Lecture Notes on a Nanobody Interface: A Lipoprotein from Bacteroidota

The most distinctive residue of this site is a lysine on a helix of the target. In the starting design the binder surrounds it with two phenylalanine rings, two asparagines and an aspartate, so it meets greasy, polar and charged partners at once. The target is a lipoprotein from Bacteroidota, perhaps only one domain of it, and the binder is a nanobody. Everything below, structures and outcomes alike, was computed; nothing was measured in a laboratory.

Target sequence: MRKKHLLYTVALLLAFSSCHRSLEDRAARECKEYTERKCPTPDVNNTRMDSMVFEPSSRTIHYYHTLLGVADNEKAVTSKKAELRRALGEALKADPGTKGYKDAGFSFRYTYHSEKAPSKVLFDVTYTAKDYQR

Starting nanobody: QVQLAESGGGLVQPGGSLRLSCSASGGFDDFLFTGWYRQAPGKQRELVASIFNIGGGITNYADSVKGRFTISRDNVEKRVYLEMNNLKPEDTAVYYCNANNDEGDYWGQGTQVTVSS

Folding the sequences together gives this model.
Amino acid sequence: MRKKHLLYTVALLLAFSSCHRSLEDRAARECKEYTERKCPTPDVNNTRMDSMVFEPSSRTIHYYHTLLGVADNEKAVTSKKAELRRALGEALKADPGTKGYKDAGFSFRYTYHSEKAPSKVLFDVTYTAKDYQR
Amino acid sequence: QVQLAESGGGLVQPGGSLRLSCSASGGFDDFLFTGWYRQAPGKQRELVASIFNIGGGITNYADSVKGRFTISRDNVEKRVYLEMNNLKPEDTAVYYCNANNDEGDYWGQGTQVTVSS
């Protein structure tokens, strides 16, 4: 009698664990598929996306971009850093495509490299639930 | 060198609409950032709306103007616009066009917007 109820309890716990890993597994799969099928994206408005990576330990979706042309400019980016941080954050809040991940409290990181000097990071920002749920 | 020119300001009744325009002699393709700022009497200059020449054109708005104002860029006409709808007395200010790139941070002379009965 007690073993039968324990088996039901164990099965329910496994189902709930499967649901949680399903969302992280979905994020990893979507990032991998997008990267393989779409990246590097075409250059649009001085920007190319190079990859999208899910980082499971921090539950972070990480976007890697390259800035080109007039946007590939450290002085200009630095002088408008606060404005860019705010603008990207507002775009994230408004994006319906990330709603499921935002509801689950995922973090979102945006890294922008220079085309002329690919090892140089021109802009790097991470948004947490505290940033986009305000 | 770079010359920014605003136009379209004026006197309008509450609830009215105006469209501000900013032109640049070489257009806006060479700027990372274009924005509209405003300064009301006795207040600090504040960012109203902005567009970054990154991605699909990242836009942002001050909370006080969201849903009423729209920034846009027309590459054929070489202009940046601020469409202002449902204007309120609190929108009364001098409006400035701003643009920046690696060579500098450029400002127009400003255009007055007055919202009054």

Both chains are numbered sequentially from the first residue shown, so the nanobody numbers do not follow an antibody scheme.

The lysine is the target's K80. In the starting model the binder's F33 (CDR1) and F52 (CDR2) lay against it, N98 and N100 (CDR3) hydrogen-bonded to it, and D105 formed a salt bridge with it. Around this center, the binder's L32 sat on the target's A71, A76 and V77. CDR2 ran along the target: N53 and G55 bonded to the loop at N45 and N46, I54 reached T47, L67 and L84, and I58 covered A87 and L88. At the edge, the binder's D63 and K66 paired with the target's R86 and E90. Each trial below changed the best design so far, called the template.

Trial 1 was the replacement N53T, in CDR2. It came out far behind in the prediction, and the template stayed as it was. N53 had used both its side chain and its backbone to hydrogen-bond with the target's loop, reaching N45 and N46. T53 kept only slight contact there and with V70 and A71, although the neighboring G56 gained a backbone hydrogen bond to N45. A likely reason is that the shorter threonine could not replace the polar amide of asparagine opposite two target asparagines.

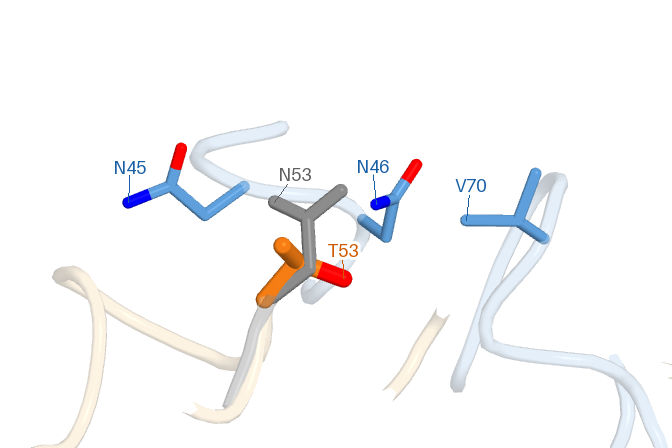
Close-up of N53T with the target's N45, N46 and V70; the old side chain is gray, the new one orange and the target's residues blue. The close-ups each come from a single predicted structure, whose polar contacts are dashed; the discussion ignores those that don't recur across predictions.

Trial 2 was N100V, in CDR3. It came out ahead in the prediction, and V100 was carried into the template. N100 had hydrogen-bonded to the target's S79 and rested on K80. V100 gave up that bond and lay against A76 and K80 instead, while N53 lost a hydrogen bond to N46. The gain may reflect a greasy side chain suiting the alanine and the carbon chain of the lysine better than a polar one did.

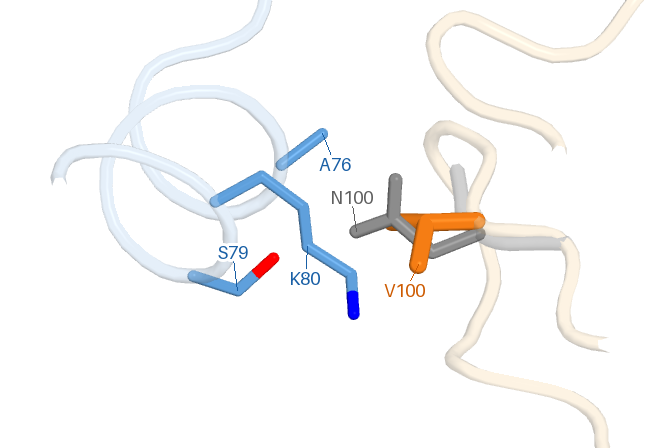
Close-up of N100V with the target's A76, S79 and K80.

Trial 3 was F33V, in CDR1. In the prediction it fell far behind, so F33 stayed. The phenylalanine had covered both K80 and E83 on the target's helix; V33 still touched K80 but no longer reached E83. Nearby, N53 exchanged a hydrogen bond to N45 for one to N46. The simplest inference is size: valine is much smaller than phenylalanine and covers less of the helix.

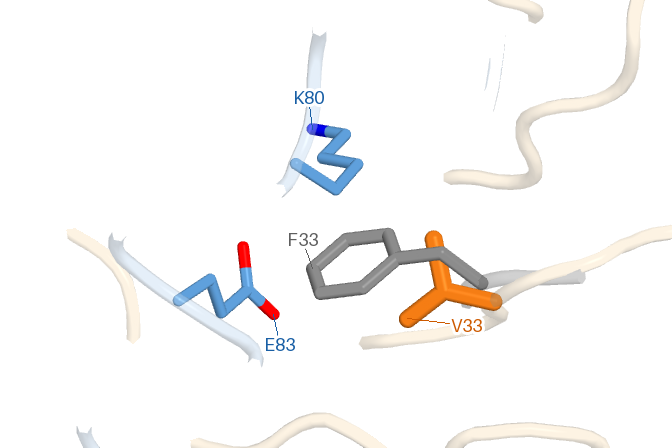
Close-up of F33V with the target's K80 and E83.

Trial 4 was I54L, in CDR2. It came out behind in the prediction and was not kept. I54 had packed against the target's T47, L67 and L84. L54 held on to L84 alone, though its backbone gained a hydrogen bond to N45. Leucine is as greasy as isoleucine and about as large, so the difference probably lies in shape: the side chain branches at another point and seems to fill this pocket less well.

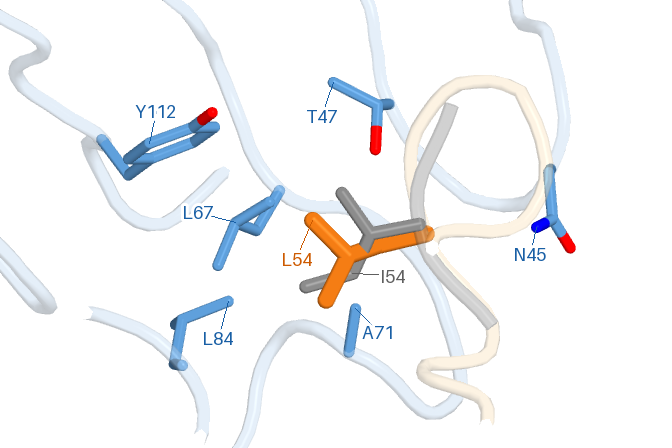
Close-up of I54L with the target's N45, T47, L67, A71, L84 and Y112.

Trial 5 was D30M, in CDR1. It finished level with the template, which was left unchanged. Both the aspartate and the methionine made only marginal contact with the target's V70. A position with so little contact would be expected to matter little, even when a charge is traded for a long greasy chain.

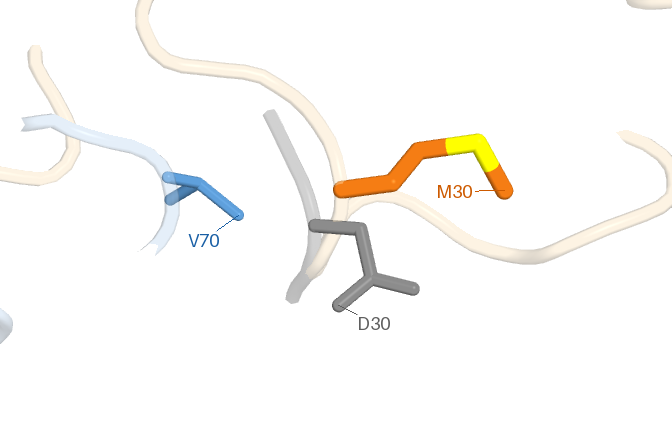
Close-up of D30M with the target's V70.

Trial 6 made three replacements together: F31Y and F33D in CDR1, and G56D in CDR2. The set came out far behind in the prediction, and none of it was carried forward. In the template, F33 covered K80 and E83, while F31 and G56 only brushed V70 and N45. The new model was too uncertain for its contacts to be read. Two of the changes added negative charge, one of them where a ring had lain beside the target's E83, which may have hurt, but this trial alone cannot divide the blame.

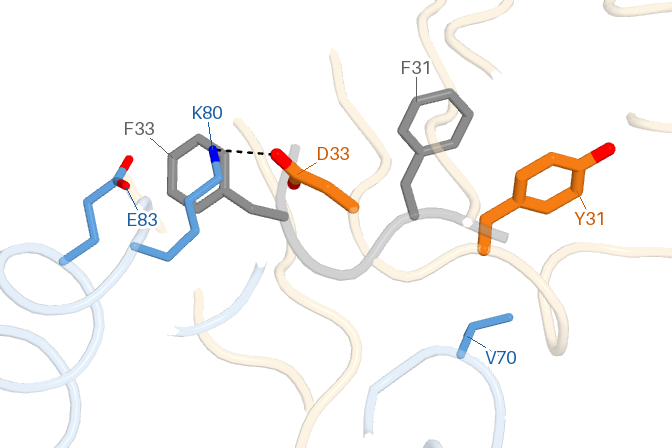
Close-up of F33D and F31Y with the target's V70, K80 and E83.

Trial 7 also combined three: F33L in CDR1, with V100I and N101S in CDR3. Again the prediction put the design far behind, and the template held. F33 had covered K80 and E83, V100 had rested on A76 and K80, and N101 had made slight contact with A76. No reliable placement emerged for the new side chains. Losing the aromatic ring at 33 is a plausible contributor, given the result with F33V, but the other two changes cannot be cleared.

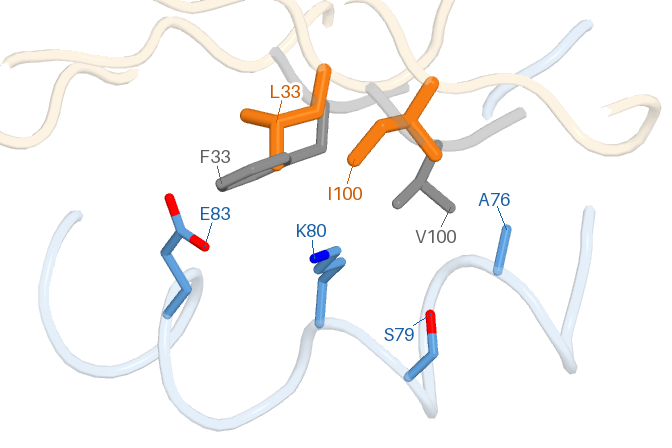
Close-up of F33L and V100I with the target's A76, S79, K80 and E83.

Trial 8 was F52L, in CDR2. It landed far behind in the prediction, and F52 was retained. That phenylalanine touched four residues of the target's helix: K80, E83, L84 and A87. With leucine the model gave no trustworthy pose, so the new contacts are unknown. Leucine is greasy too, which suggests that greasiness alone was not enough and that the broad aromatic ring mattered.

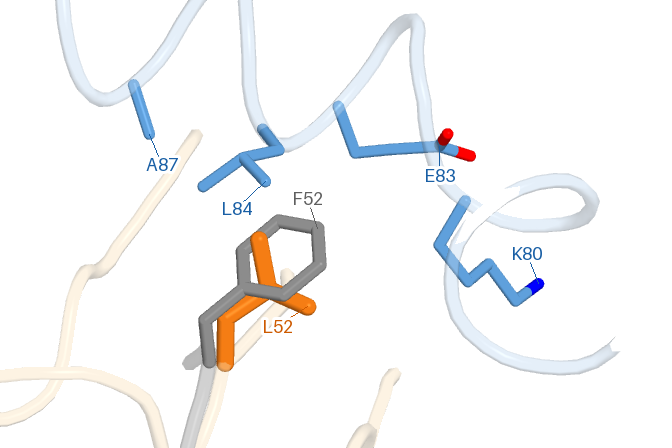
Close-up of F52L with the target's K80, E83, L84 and A87.

Trial 9 brought together D30I and L32V in CDR1 and D102N in CDR3. It came out about even with the template, which did not change. I30 still only grazed V70. V32 kept A71 and A76 but lost the V77 contact that L32 had made. N102 stayed against the target's N73 and added a hydrogen bond to it, and N53 gained one to N46. Small losses and gains may have balanced, though the trial cannot show which change did what.

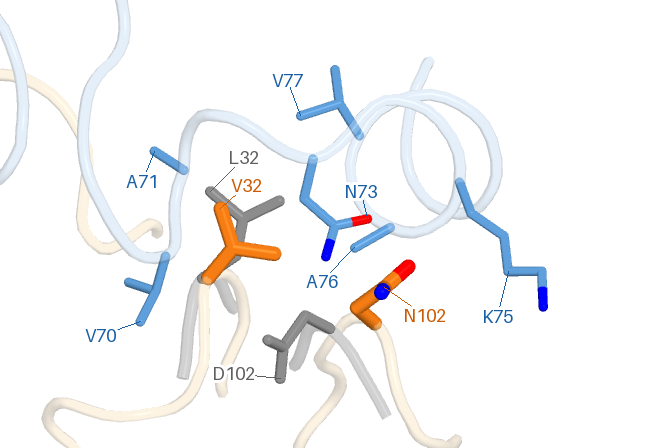
Close-up of L32V and D102N with the target's V70, A71, N73, K75, A76 and V77.

Trial 10 was F52Y, in CDR2. This one came out far behind in the prediction, and F52 remained. The phenylalanine's contacts with K80, E83, L84 and A87 were as before, and the tyrosine model was too uncertain to compare with them. Tyrosine keeps the ring and adds a hydroxyl, so the inference is that a polar group at the tip of the ring was poorly tolerated here.

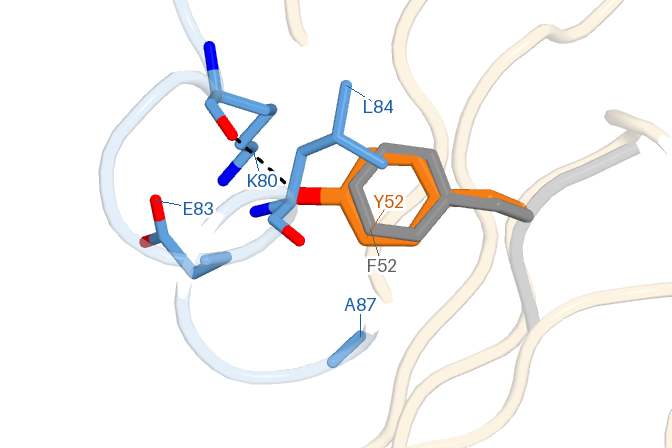
Close-up of F52Y with the target's K80, E83, L84 and A87.

Trial 11 was G55L, in CDR2. It came out behind in the prediction, and the glycine stayed. G55 had made backbone hydrogen bonds to the target's N45 and T47. L55 kept part of that pattern and added packing against T47, while N53 again traded a bond to N45 for one to N46. A large greasy side chain beside a mostly polar loop is one possible reason; the contacts do not settle it.

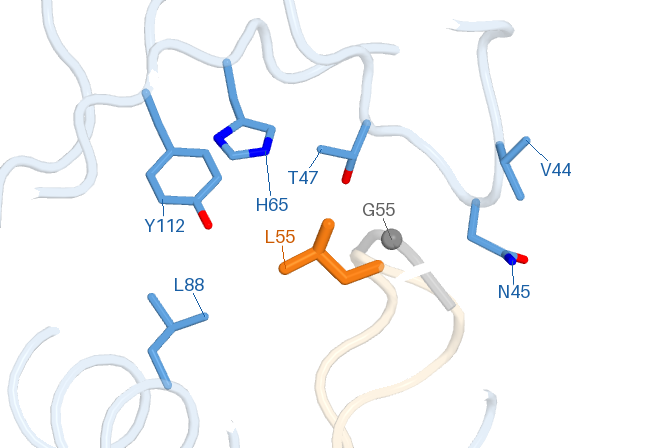
Close-up of G55L with the target's V44, N45, T47, H65, L88 and Y112.

Trial 12 was I58L, at the end of CDR2. It came out ahead in the prediction, and L58 joined the template. Both side chains packed against the same two target residues, A87 and L88. Greasy against greasy suits this spot in either case, and the listed contacts do not explain why leucine was preferred.

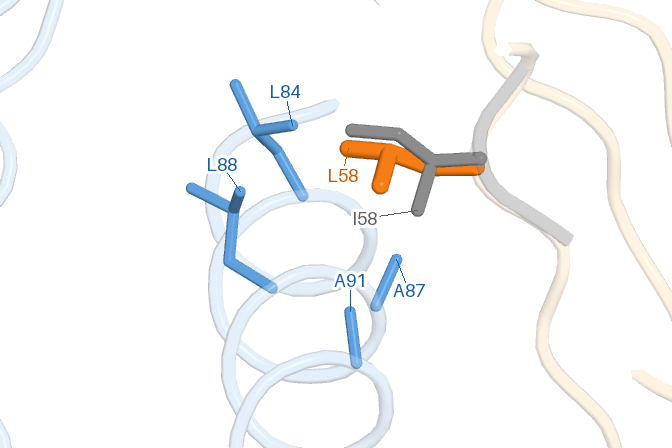
Close-up of I58L with the target's L84, A87, L88 and A91.

Trial 13 put F52Y to the test again, now in the template carrying L58. Once more it was far behind in the prediction, and F52 was kept. The phenylalanine still covered K80, E83, L84 and A87, and the tyrosine again had no dependable placement. The change at 58 had not made the added hydroxyl any more acceptable.

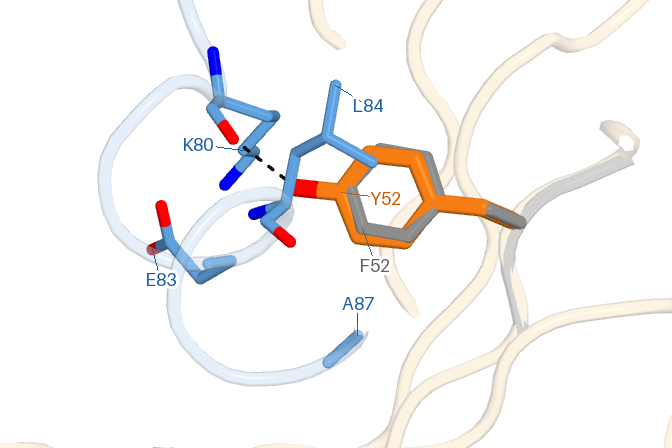
Close-up of F52Y, in the template carrying L58, with the target's K80, E83, L84 and A87.

Trial 14 joined F52I and G55T in CDR2 with V100T in CDR3. The prediction placed it far behind, and the template was unchanged. The template had F52 on its four helix residues, G55 bonded through its backbone to N45 and T47, and V100 against A76 and K80. None of the new contacts could be read with confidence. The loss of the ring at 52 fits the earlier results there, but the shares of the three changes remain unknown.

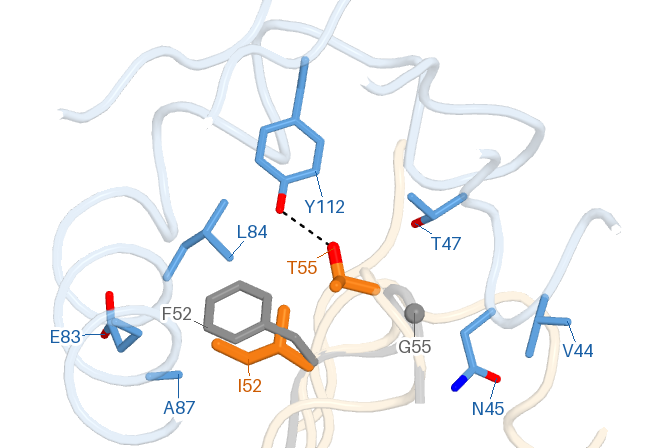
Close-up of F52I and G55T with the target's V44, N45, T47, E83, L84, A87 and Y112.

Trial 15 was F31Y, in CDR1, this time alone. It ended level with the template, which was kept. Phenylalanine and tyrosine alike only skimmed V70, and the backbone of D102 gained a hydrogen bond to N73. With so little contact at 31, an added hydroxyl had little to help or harm. This also makes F31Y an unlikely main cause of the poor result in trial 6.

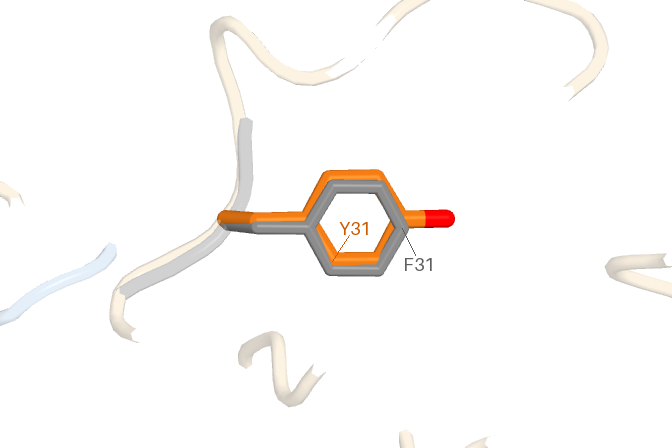
Close-up of F31Y, with no target residue near enough to be drawn.

Trial 16 was L32G, in CDR1. It came out far behind in the prediction, and L32 stayed. The leucine had packed on A71, A76 and V77, whereas G32 had only faint contact with V70, N73 and A76. CDR3 gained some contacts, including hydrogen bonds from D102 to N73 and to the backbone of E74, but F52 lost A87, and N53 and G55 each lost a backbone hydrogen bond. Glycine has no side chain to cover a greasy patch, which probably accounts for much of the drop.

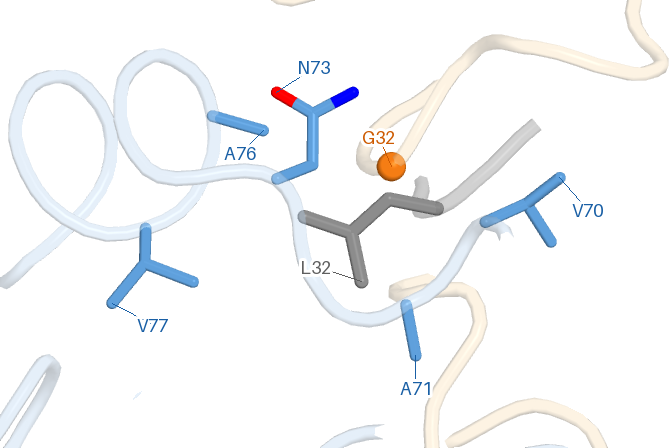
Close-up of L32G with the target's V70, A71, N73, A76 and V77.

Trial 17 was I54P, in CDR2. It, too, fell far behind in the prediction, leaving I54 in place. The isoleucine had packed on L67 and L84; P54 touched A71 instead. Backbone hydrogen bonds from N53 to N46 and between G55 and N45 disappeared, and F52 lost A87. Proline is rigid and has no backbone hydrogen to donate, so it may have disturbed the whole stretch of loop.

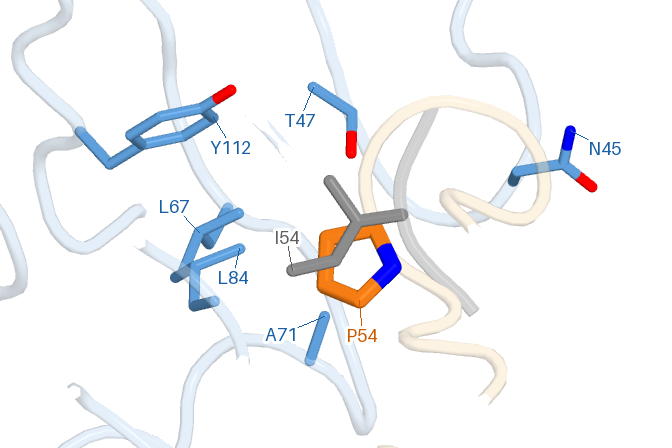
Close-up of I54P with the target's N45, T47, L67, A71, L84 and Y112.

Trial 18 combined T34I in CDR1 with G55N and G57P in CDR2. It came out ahead in the prediction, and all three were carried forward. Position 34 had no steady contact with the target before or after. N55 kept backbone hydrogen bonds to N45 and T47 and added a hydrogen bond to Y112. P57 packed on N45, which G57 had only grazed, and the backbones of G56 and D102 gained bonds to N45 and N73. A polar side chain at 55 seems to suit this polar edge, but the gain belongs to the set, not to any one member.

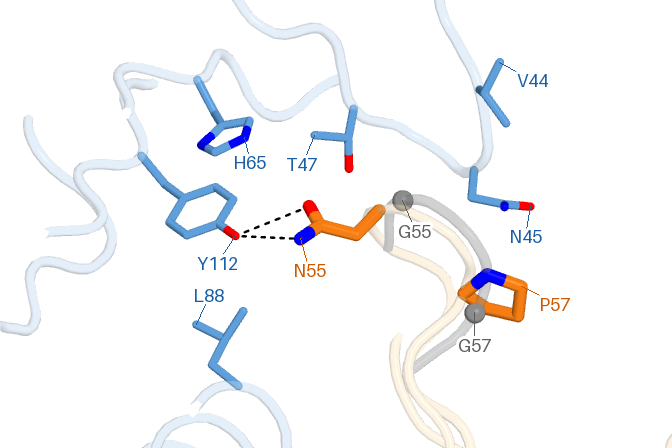
Close-up of G55N and G57P with the target's V44, N45, T47, H65, L88 and Y112.

The best design overall was therefore the one from trial 18, carrying T34I, G55N, G57P, I58L and N100V. The prediction ranked it far ahead of the starting design, with a confident interface.

Best design: QVQLAESGGGLVQPGGSLRLSCSASGGFDDFLFIGWYRQAPGKQRELVASIFNINGPLTNYADSVKGRFTISRDNVEKRVYLEMNNLKPEDTAVYYCNAVNDEGDYWGQGTQVTVSS

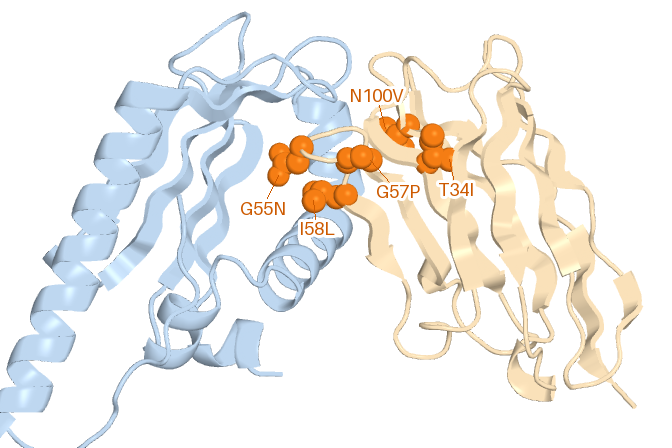
The whole final complex, with the target pale blue, the binder pale orange and the side chains that differ from the start shown as orange spheres.

What does this target want from a binder? The predictions favor phenylalanine at 52, against K80, E83, L84 and A87: leucine and tyrosine each fell far behind alone, and isoleucine did so in a set. They also favor phenylalanine at 33, over K80 and E83, where valine failed alone and leucine and aspartate failed in company. At 32 a greasy side chain is needed for A71 and A76; leucine served well, valine was tolerated within a set, and glycine was costly.

In CDR2, asparagine at 53 was preferred to threonine beside N45 and N46, and isoleucine at 54 to leucine or proline. Leucine at 58 was favored over isoleucine, for reasons the contacts leave open. Position 55 disfavored leucine, while asparagine there was part of a successful set. At 100, valine beat asparagine against A76 and K80; isoleucine and threonine appeared only in sets that failed, so they remain unjudged. Positions 30 and 31 had little influence. The salt bridges from D63 to R86 and from K66 to E90 were never varied, so their worth is untested.

The predictions advise against shrinking or adding polarity to the rings over the helix, stripping the side chain at 32, and placing proline at 54.